Ranking Antibody Variants Against a Restriction Alleviation Protein

The site on this restriction alleviation protein posed a problem of mixed chemistry. Its strands and loops placed aromatic and aliphatic side chains beside arginines and glutamates, so a binder had to cover nonpolar surface while leaving charged and polar groups with partners or access to water. The binder was an antibody Fv. All structures and binding outcomes described here came from computation, and none was measured.

Target sequence: MVEMDNLKPCPFCGGEVAIAEGGYRQTRWMYVTRGNKENRCNCYVIMESKTYNFDSSEKDKEKIKADLIEAWNKRIYKS

Starting design: VH: QVQLVQSGAEVKKPGSSVKVSCKASGGTFRNFFIHWVRQAPGQGLEWIGRIIVLNDSTNYNQKFKGRATITADKSTSTAYMELSSLRSEDTAVYYCARHDYRTTKEDEYWGQGTLVTVSS VL: QIQLTQSPSSLSASVGDRVTITCSASSSLSGLYWYQQKPGKAPKAWIYYTSTLASGVPSRFSGSGSGTDYTLTISSLQPEDFATYYCQQYYNDLVTFGGGTKVEIK

Predicted complex (target, then binder):
């Protein structure tokens, strides 16, 4: 069974977001950004993970991704 | 294709300021890291600082902190480096270079360089 | 701040010679980068991550090293290899270049 990404939509516009990877030299990071679907986010809001090395273990990368998703999904203003 | 075109050579007096421009074409400017590097005649490369265009985040070589100001104008796809309180030892060719912040590919582009001459 | 010391500052060599350039760091690095620069031109990225050649770089070039000590080697020098070579590192959002090594024709 393939687990679905539990990434919540943009809290400002409700549009789809996705996770991508950026980098410079050996330094890498993941970031939440607008997705590719028709209902994608147009707010240009970006949330970045902490950095990691290009040769970091897959276990370390998965933890960094999980922490980013958790931070993005956190909503302090609730009705 | 990405291209960086810098402003023309400048002759400045000690104590003045210079602002060098770096116009980018191609790619998505808001995704760029723009680095500034200088090279005095017959000397090596010296990193000045960089800007992340998306959020105007800057970082500088401590040597230039307080004198160098790096900015970007998204509407014109142009980065700037301003150096104040110029001295003769600031005579150099100034380069801009860009990396795309949102990719892991090593794909680095350099401007043609701008000669700044500081003389009395 | 990490300092990079290149050695030698210049060297003269003949076509066909084996050339070795060193770069020493003041602190241990996770990898090192090399640039080639010809007079009047912007630098070109030459070697990434200590040993990975940039696109179009001839196989006579190699990079090695770890910790604080790194080398760039040209196994058989060609006329187009006469240039200045700079090492470069990136750590904690800061960039440092070595002083450069000028490779001249003998």
């Amino acid at each position: 069974m393939v687990e679905m990404d539990n990434l919540k939509p943009c809290p400002f516009c409700g549009g789809e977001v996705a996770i991508a990877e950026g980098g410079y030299r050996q330094t890498r990071w993941m970031y939440v950004t607008r997705g590719n679907k028709e209902n994608r986010c147009n707010c240009y809001v970006i949330m970045e993970s902490k950095t990691y090395n290009f040769d970091s273990s897959e276990k370390d990368k998965e933890k960094i991704k999980a922490d980013l998703i958790e931070a993005w999904n956190k909503r302090i203003y609730k009705s | 294709q990405v291209q960086l075109v810098q402003s023309g050579a400048e002759v400045k007096k000690p104590g003045s300021s210079v602002k060098v421009s770096c116009k980018a074409s191609g790619g998505t400017f808001r995704n760029f890291f723009i680095h500034w590097v200088r090279q005095a005649p017959g000397q090596g490369l010296e990193w000045i600082g960089r800007i992340i265009v998306l959020n105007d985040s800057t970082n500088y070589n401590q040597k230039f902190k307080g004198r160098a100001t790096i900015t970007a104008d998204k509407s014109t796809s142009t980065a700037y480096m301003e150096l104040s309180s110029l001295r003769s030892e600031d005579t150099a060719v100034y380069y801009c270079a860009r990396h795309d912040y949102r990719t892991t590919k090593e794909d680095e582009y350099w401007g043609q360089g701008t000669l700044v001459t500081v003389s009395s | 701040q990490i300092q990079l010391t290149q050695s030698p500052s210049s060297l003269s060599a003949s076509v066909g010679d084996r050339v070795t350039i060193t770069c020493s760091a003041s602190s241990s690095l996770s990898g090192l980068y090399w640039y080639q620069q010809k007079p009047g031109k912007a630098p070109k990225a030459w070697i990434y991550y200590t040993s990975t050649l940039a696109s179009g770089v001839p196989s006579r070039f190699s990079g090695s090293g770890s910790g604080t000590d790194y080398t760039l080697t040209i196994s058989s020098l060609q006329p187009e290899d006469f240039a200045t070579y700079y090492c470069q590192q990136y750590y904690n959002d800061l960039v440092t270049f070595g002083g450069g090594t000028k490779v001249e024709i003998k």

Antibody residues are labelled heavy or light, and numbering runs sequentially along each chain, without a standard antibody scheme. Each variant was made from, and compared with, the incumbent, meaning the best design up to that point.

Variant 1. With heavy Arg102→Glu introduced, the predicted affinity for the target fell. In CDR-H3, the arginine had lain against target Tyr31 and Ile46 and hydrogen-bonded to Tyr31 through its backbone. The glutamate variant could not be placed reliably. A short, charged side chain was probably a poor cover for this largely nonpolar patch, and the starting design remained the incumbent.

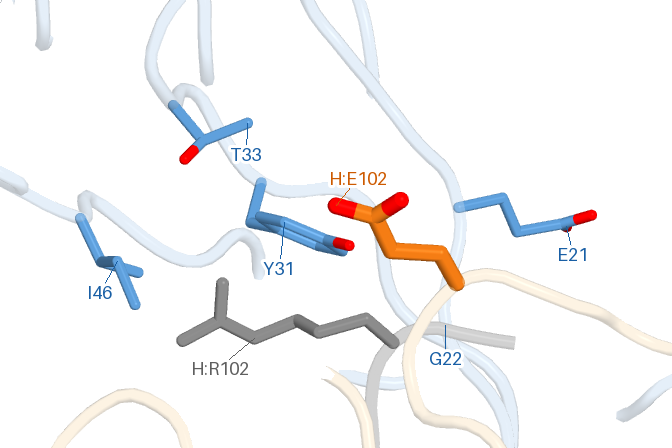
Heavy Arg102→Glu, with the old side chain in gray, the new one in orange, and target residues, including Tyr31 and Ile46, in blue. Throughout, dashed lines are the polar contacts of just the one model drawn; the text follows the consensus of the predictions, so the two can differ.

Variant 2. Predicted affinity for the heavy Thr104→Asp variant went down. This CDR-H3 threonine had fitted against target Glu21, Gly22 and Arg28, and no dependable pose emerged with aspartate. Repulsion from Glu21 may have contributed, but so may the loss of threonine's branched shape and methyl group.

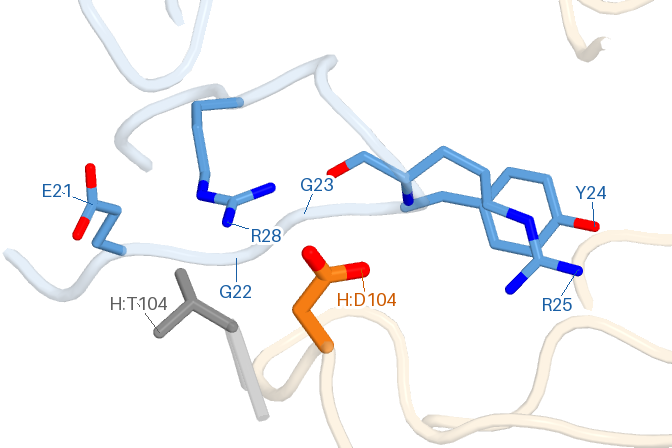
Heavy Thr104→Asp, laid onto the incumbent's pose beside target Glu21, Gly22 and Arg28.

Variant 3. In terms of modelled binding, heavy His99→Tyr was a step backward from the incumbent. The histidine, in CDR-H3, had rested on target Tyr24 and formed a hydrogen bond to the backbone of target Gly23. The variant's geometry was uncertain, but the longer tyrosine probably could not reproduce the fit of a compact polar ring.

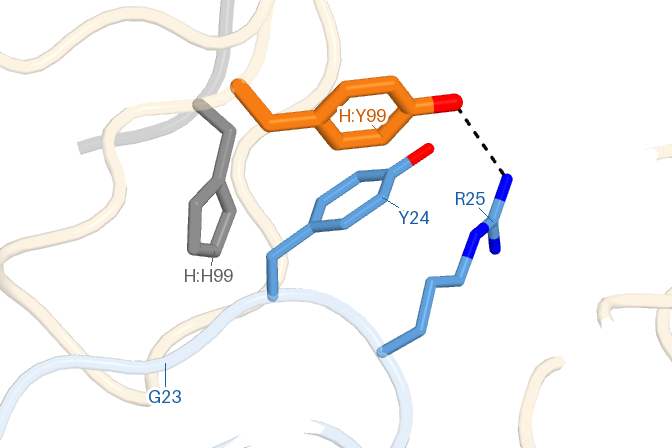
Heavy His99→Tyr near target Gly23, Tyr24 and Arg25.

Variant 4. Heavy Phe33→Trp left the computed stability of the complex about unchanged. The CDR-H1 phenylalanine had contacted target Tyr24. Tryptophan kept that contact and reached target Trp29, while heavy His99 gained packing against target Gly23. Either aromatic ring apparently served, and because the added contacts brought no clear advantage, phenylalanine was retained.

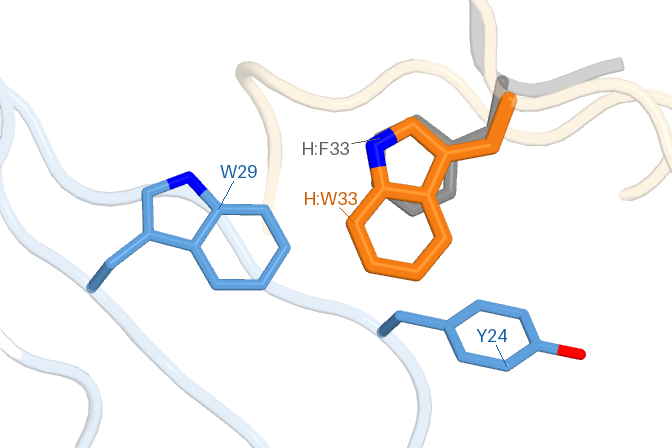
Heavy Phe33→Trp with target Tyr24 and Trp29.

Variant 5. Under heavy His99→Met, the interface was predicted to weaken. No trustworthy structure was obtained for this variant. Methionine is flexible, but it has neither the ring that histidine had set against target Tyr24 nor a side-chain donor for the backbone of target Gly23. Nonpolar bulk alone thus seemed insufficient here.

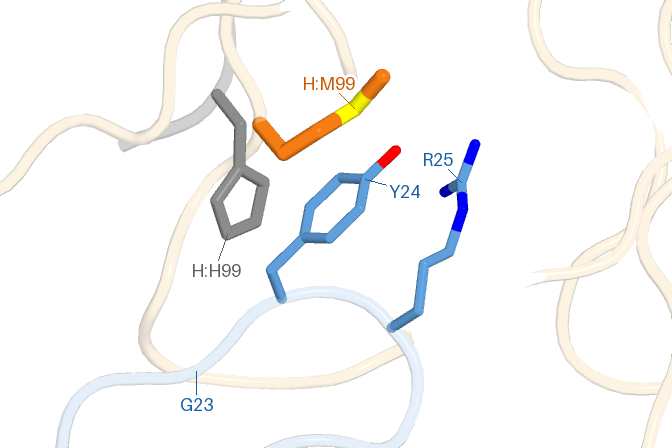
Heavy His99→Met beside target Gly23, Tyr24 and Arg25.

Variant 6. Compared with the incumbent, the heavy Glu108→Met variant was expected to bind more weakly. This CDR-H3 glutamate had formed a salt bridge with target Arg25, which was also held by heavy Glu106, light Tyr35 and light Gln88. The new contacts could not be assigned, but a neutral methionine cannot make a salt bridge, and the arginine's remaining partners apparently did not compensate.

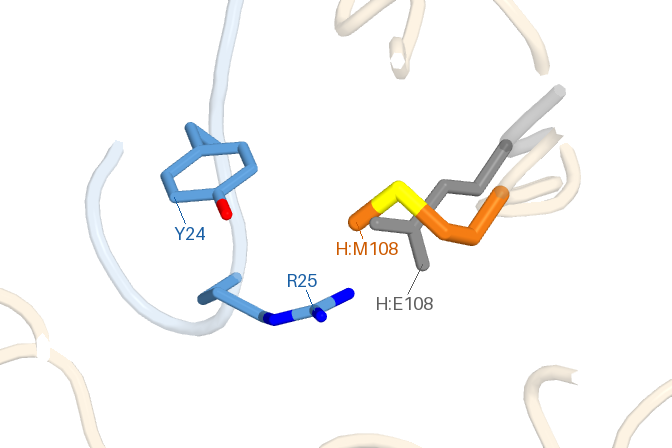
Heavy Glu108→Met, superimposed on the incumbent's pose near target Tyr24 and Arg25.

Variant 7. With heavy Tyr101→Pro introduced, computed affinity fell. The tyrosine, also in CDR-H3, had lain against target Trp29 and Glu48 and hydrogen-bonded to the latter. The proline variant's placement was unresolved. Proline removes both the aromatic ring and the hydroxyl while constraining the backbone, and any of these changes could have been responsible.

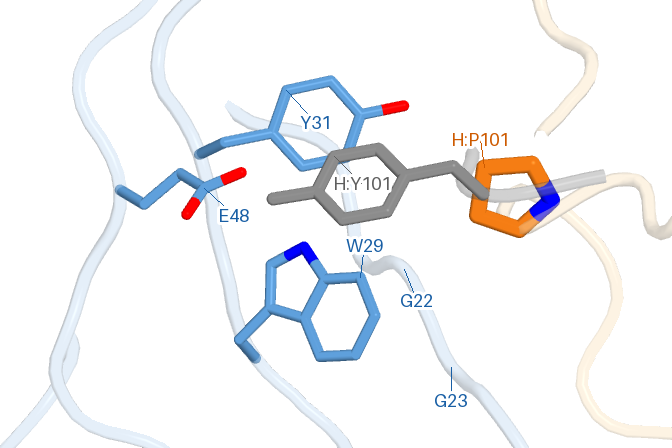
Heavy Tyr101→Pro with target Trp29, Tyr31 and Glu48.

Variant 8. Predicted affinity for the heavy His99→Phe variant declined. Phenylalanine could in principle have offered a ring to target Tyr24, though no side-chain hydrogen bond to target Gly23, and the calculation settled on no reliable arrangement. Together with the tyrosine and methionine results, this suggested that the position favored histidine's combination of small size, flatness and polarity.

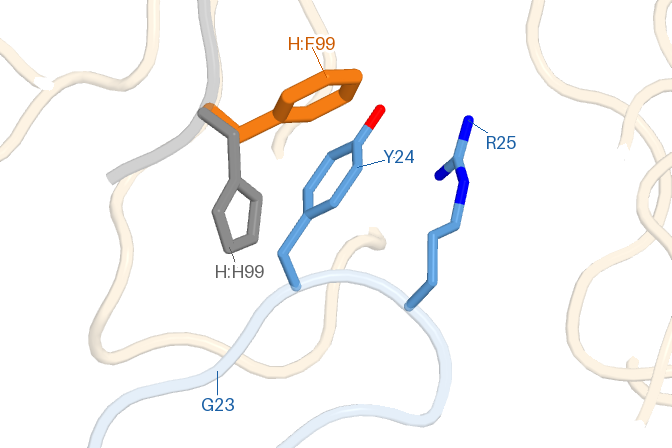
Heavy His99→Phe, overlaid on the incumbent's pose with target Gly23, Tyr24 and Arg25.

Variant 9. In terms of predicted binding, heavy Arg30→Gly was neither a clear gain nor a clear loss. The CDR-H1 arginine had sat near the like charge of target Arg34, whereas glycine made no persistent contact. Elsewhere, heavy Tyr101 gained a main-chain hydrogen bond with target Gly23, and light Tyr33 lost a hydrogen bond to target Gln26. Either the repulsion was minor or the changes offset one another, and arginine stayed.

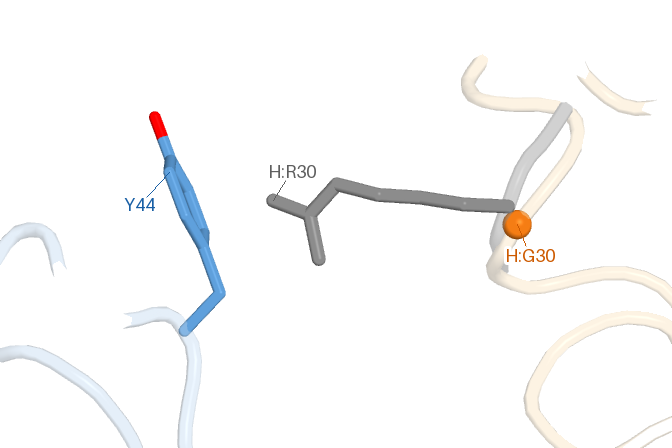
Heavy Arg30→Gly near target Tyr44.

Variant 10. Heavy Thr104→Asn destabilized the modelled complex. Like aspartate, asparagine gave no well-defined pose to compare with threonine's packing against target Glu21, Gly22 and Arg28. Because asparagine is neutral, charge repulsion could not explain both results. Loss of threonine's compact, branched shape was the more likely common cause.

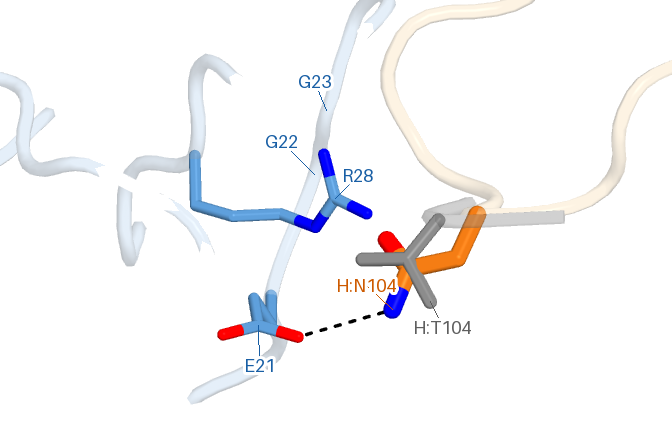
Heavy Thr104→Asn among target Glu21, Gly22, Gly23 and Arg28.

Variant 11. Under light Ser30→Gln, the predicted interface became neither appreciably stronger nor weaker. The CDR-L1 serine had hydrogen-bonded to target Gln26, and the longer glutamine bonded to target Asn53 instead. This appeared to be an even exchange of polar partners, so the starting design was still the incumbent.

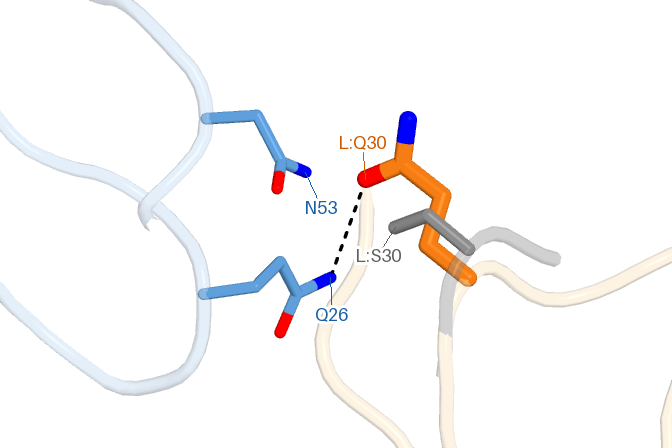
Light Ser30→Gln with target Gln26 and Asn53.

Variant 12. Against the incumbent, the heavy Arg102→Phe variant was predicted to bind more tightly. Phenylalanine kept the backbone hydrogen bond to target Tyr31 and the packing against Tyr31 and target Ile46, so the contacts alone did not explain the gain. A nonpolar ring plausibly covered this patch without the cost of drawing a charge out of water, an interpretation that also fitted the poor result with glutamate. The replacement was carried forward.

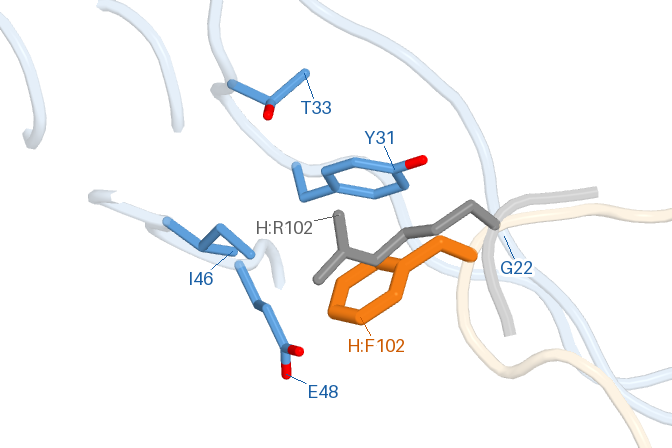
Heavy Arg102→Phe beside target Tyr31, Thr33 and Ile46.

Variant 13. With light Gly31→Ala introduced, the expected affinity rose. The CDR-L1 glycine had made no lasting contact with the target, and alanine only grazed target Gln26. So slight a contact hardly accounted for the result, although alanine may have steadied the loop by limiting its backbone freedom. It joined heavy Phe102 in the incumbent.

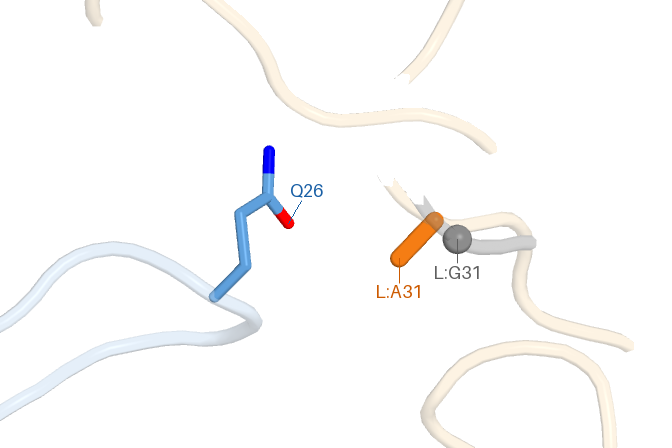
Light Gly31→Ala near target Gln26.

Variant 14. Predicted affinity for the heavy Lys105→Tyr variant dropped sharply. The lysine had shown no consistent contact with the target, and the variant could not be positioned with confidence, so direct contacts offered no explanation. The position lay in CDR-H3 between heavy Thr104 and Glu106, both of which engaged the target, and a bulky ring may have disturbed the loop's shape. Lysine was kept.

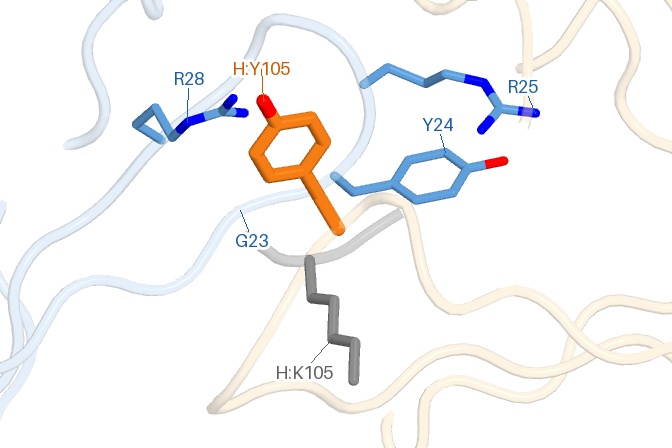
Heavy Lys105→Tyr, laid onto the incumbent's pose near target Tyr24, Arg25 and Arg28.

Variant 15. In terms of computed binding, heavy Tyr101→Pro, now made in the updated incumbent, was a large step backward. In this background, tyrosine had formed a backbone hydrogen bond to target Trp29, besides packing against that residue and engaging target Glu48. Proline again yielded no credible pose. Its restricted backbone, missing amide hydrogen and small surface probably suited this arrangement poorly.

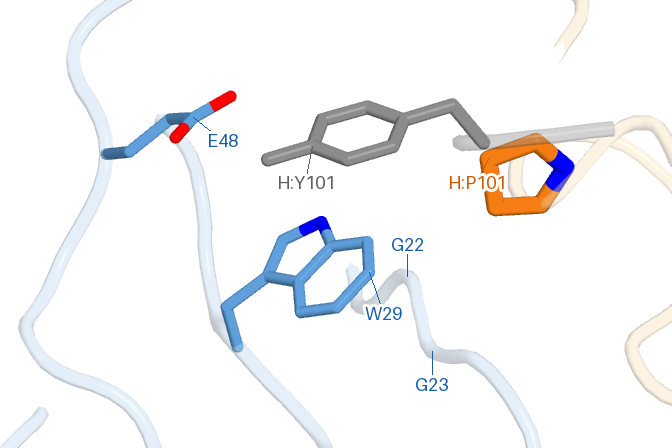
Heavy Tyr101→Pro, superimposed on the incumbent's pose with target Trp29 and Glu48.

Variant 16. Heavy Leu54→Tyr stabilized the predicted complex. The CDR-H2 leucine had only brushed target Ile46, whereas tyrosine packed against it and hydrogen-bonded to target Glu48. Elsewhere, heavy Glu106 gained a hydrogen bond to the backbone of target Arg25, and light Tyr90 gained contact with target Thr27. A ring tipped with a hydroxyl seemed well matched to a nonpolar residue lying beside a carboxylate. This variant became the incumbent.

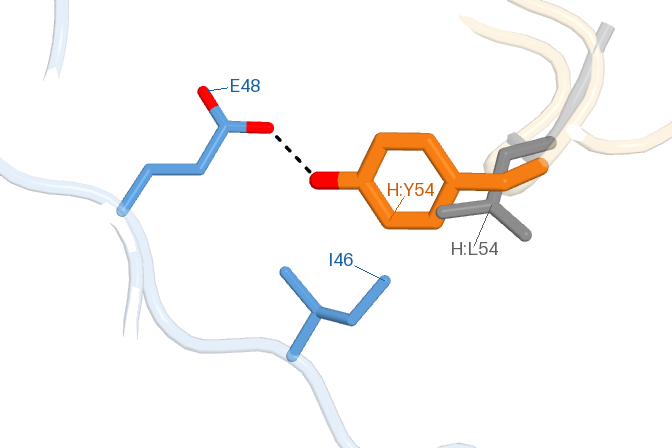
Heavy Leu54→Tyr with target Ile46 and Glu48.

Variant 17. Under heavy Tyr101→Val, the modelled interface became weaker. Valine preserved the packing and backbone hydrogen bond to target Trp29 and added a main-chain bond with target Gly23, but it lost tyrosine's packing and hydrogen bond to target Glu48. Heavy Tyr54 also lost its packing against target Ile46, and heavy Glu106 its bond to the backbone of target Arg25. Tyrosine, which was retained, probably mattered both for its reach and for supporting other contacts.

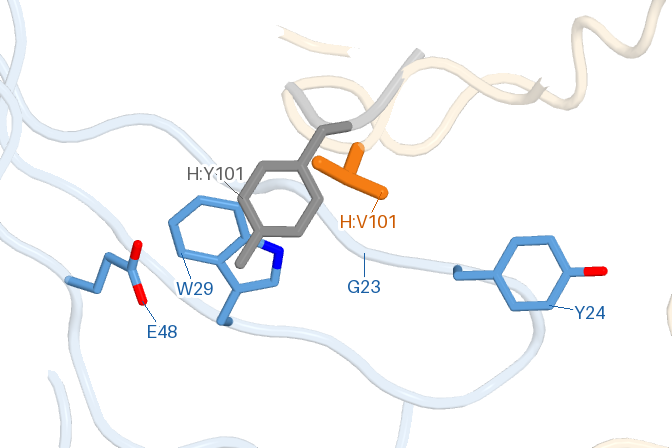
Heavy Tyr101→Val near target Gly23, Trp29 and Glu48.

Variant 18. The light Tyr33→Phe variant and the incumbent were predicted to bind about equally. The CDR-L1 tyrosine had lain against target Arg25 and hydrogen-bonded to the backbone and side chain of target Gln26. Phenylalanine kept only the packing. The hydroxyl therefore seemed to add little, perhaps because its bonds merely replaced bonds to water. The incumbent was unchanged.

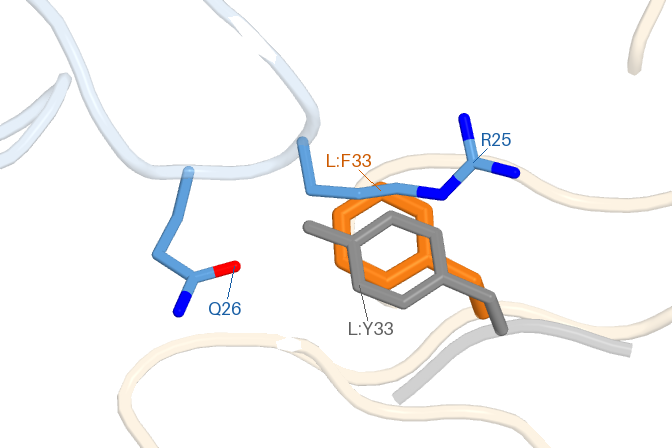
Light Tyr33→Phe beside target Arg25 and Gln26.

The best design overall was variant 16, which carried heavy Arg102→Phe + light Gly31→Ala + heavy Leu54→Tyr. It ranked far above the starting design in predicted binding, and its interface was modelled with confidence.

Final design: VH: QVQLVQSGAEVKKPGSSVKVSCKASGGTFRNFFIHWVRQAPGQGLEWIGRIIVYNDSTNYNQKFKGRATITADKSTSTAYMELSSLRSEDTAVYYCARHDYFTTKEDEYWGQGTLVTVSS VL: QIQLTQSPSSLSASVGDRVTITCSASSSLSALYWYQQKPGKAPKAWIYYTSTLASGVPSRFSGSGSGTDYTLTISSLQPEDFATYYCQQYYNDLVTFGGGTKVEIK

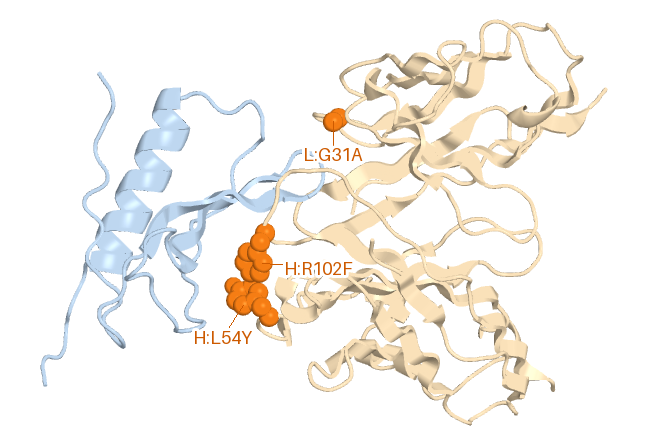
The whole final complex, with the target in pale blue, the binder in pale orange, and side chains that differ from the starting design as orange spheres.

Taken together, the predictions favored an interface built around CDR-H3, with aromatic side chains on the target surface formed by Trp29, Tyr31, Ile46 and Glu48. Phenylalanine was preferred at heavy 102, over target Tyr31 and Ile46, and tyrosine at heavy 54 and 101, where a hydroxyl could also reach target Glu48. Compact residues were favored along target Glu21 to Tyr24, namely threonine at heavy 104 and histidine at heavy 99. That histidine retained only its packing against Tyr24 in the final model, so its fit may have mattered more than its hydrogen bond. Heavy His35 and an aromatic ring at heavy 33 also met Tyr24.

At the target loop bearing Arg25 and Gln26, the favored design paired the arginine with heavy Glu106 and Glu108 and surrounded it with light Tyr33, Tyr35, Tyr49, Gln88 and Tyr90. Of these, only heavy 108 and light 33 were varied: the former appeared to need its charge, while the latter could spare its hydroxyl. Alanine was preferred to glycine at light 31. The predictions argued against glutamate at heavy 102, proline or valine at heavy 101, aspartate or asparagine at heavy 104, larger or less polar residues at heavy 99, methionine at heavy 108, and tyrosine at heavy 105, even though the lysine there made no regular contact with the target.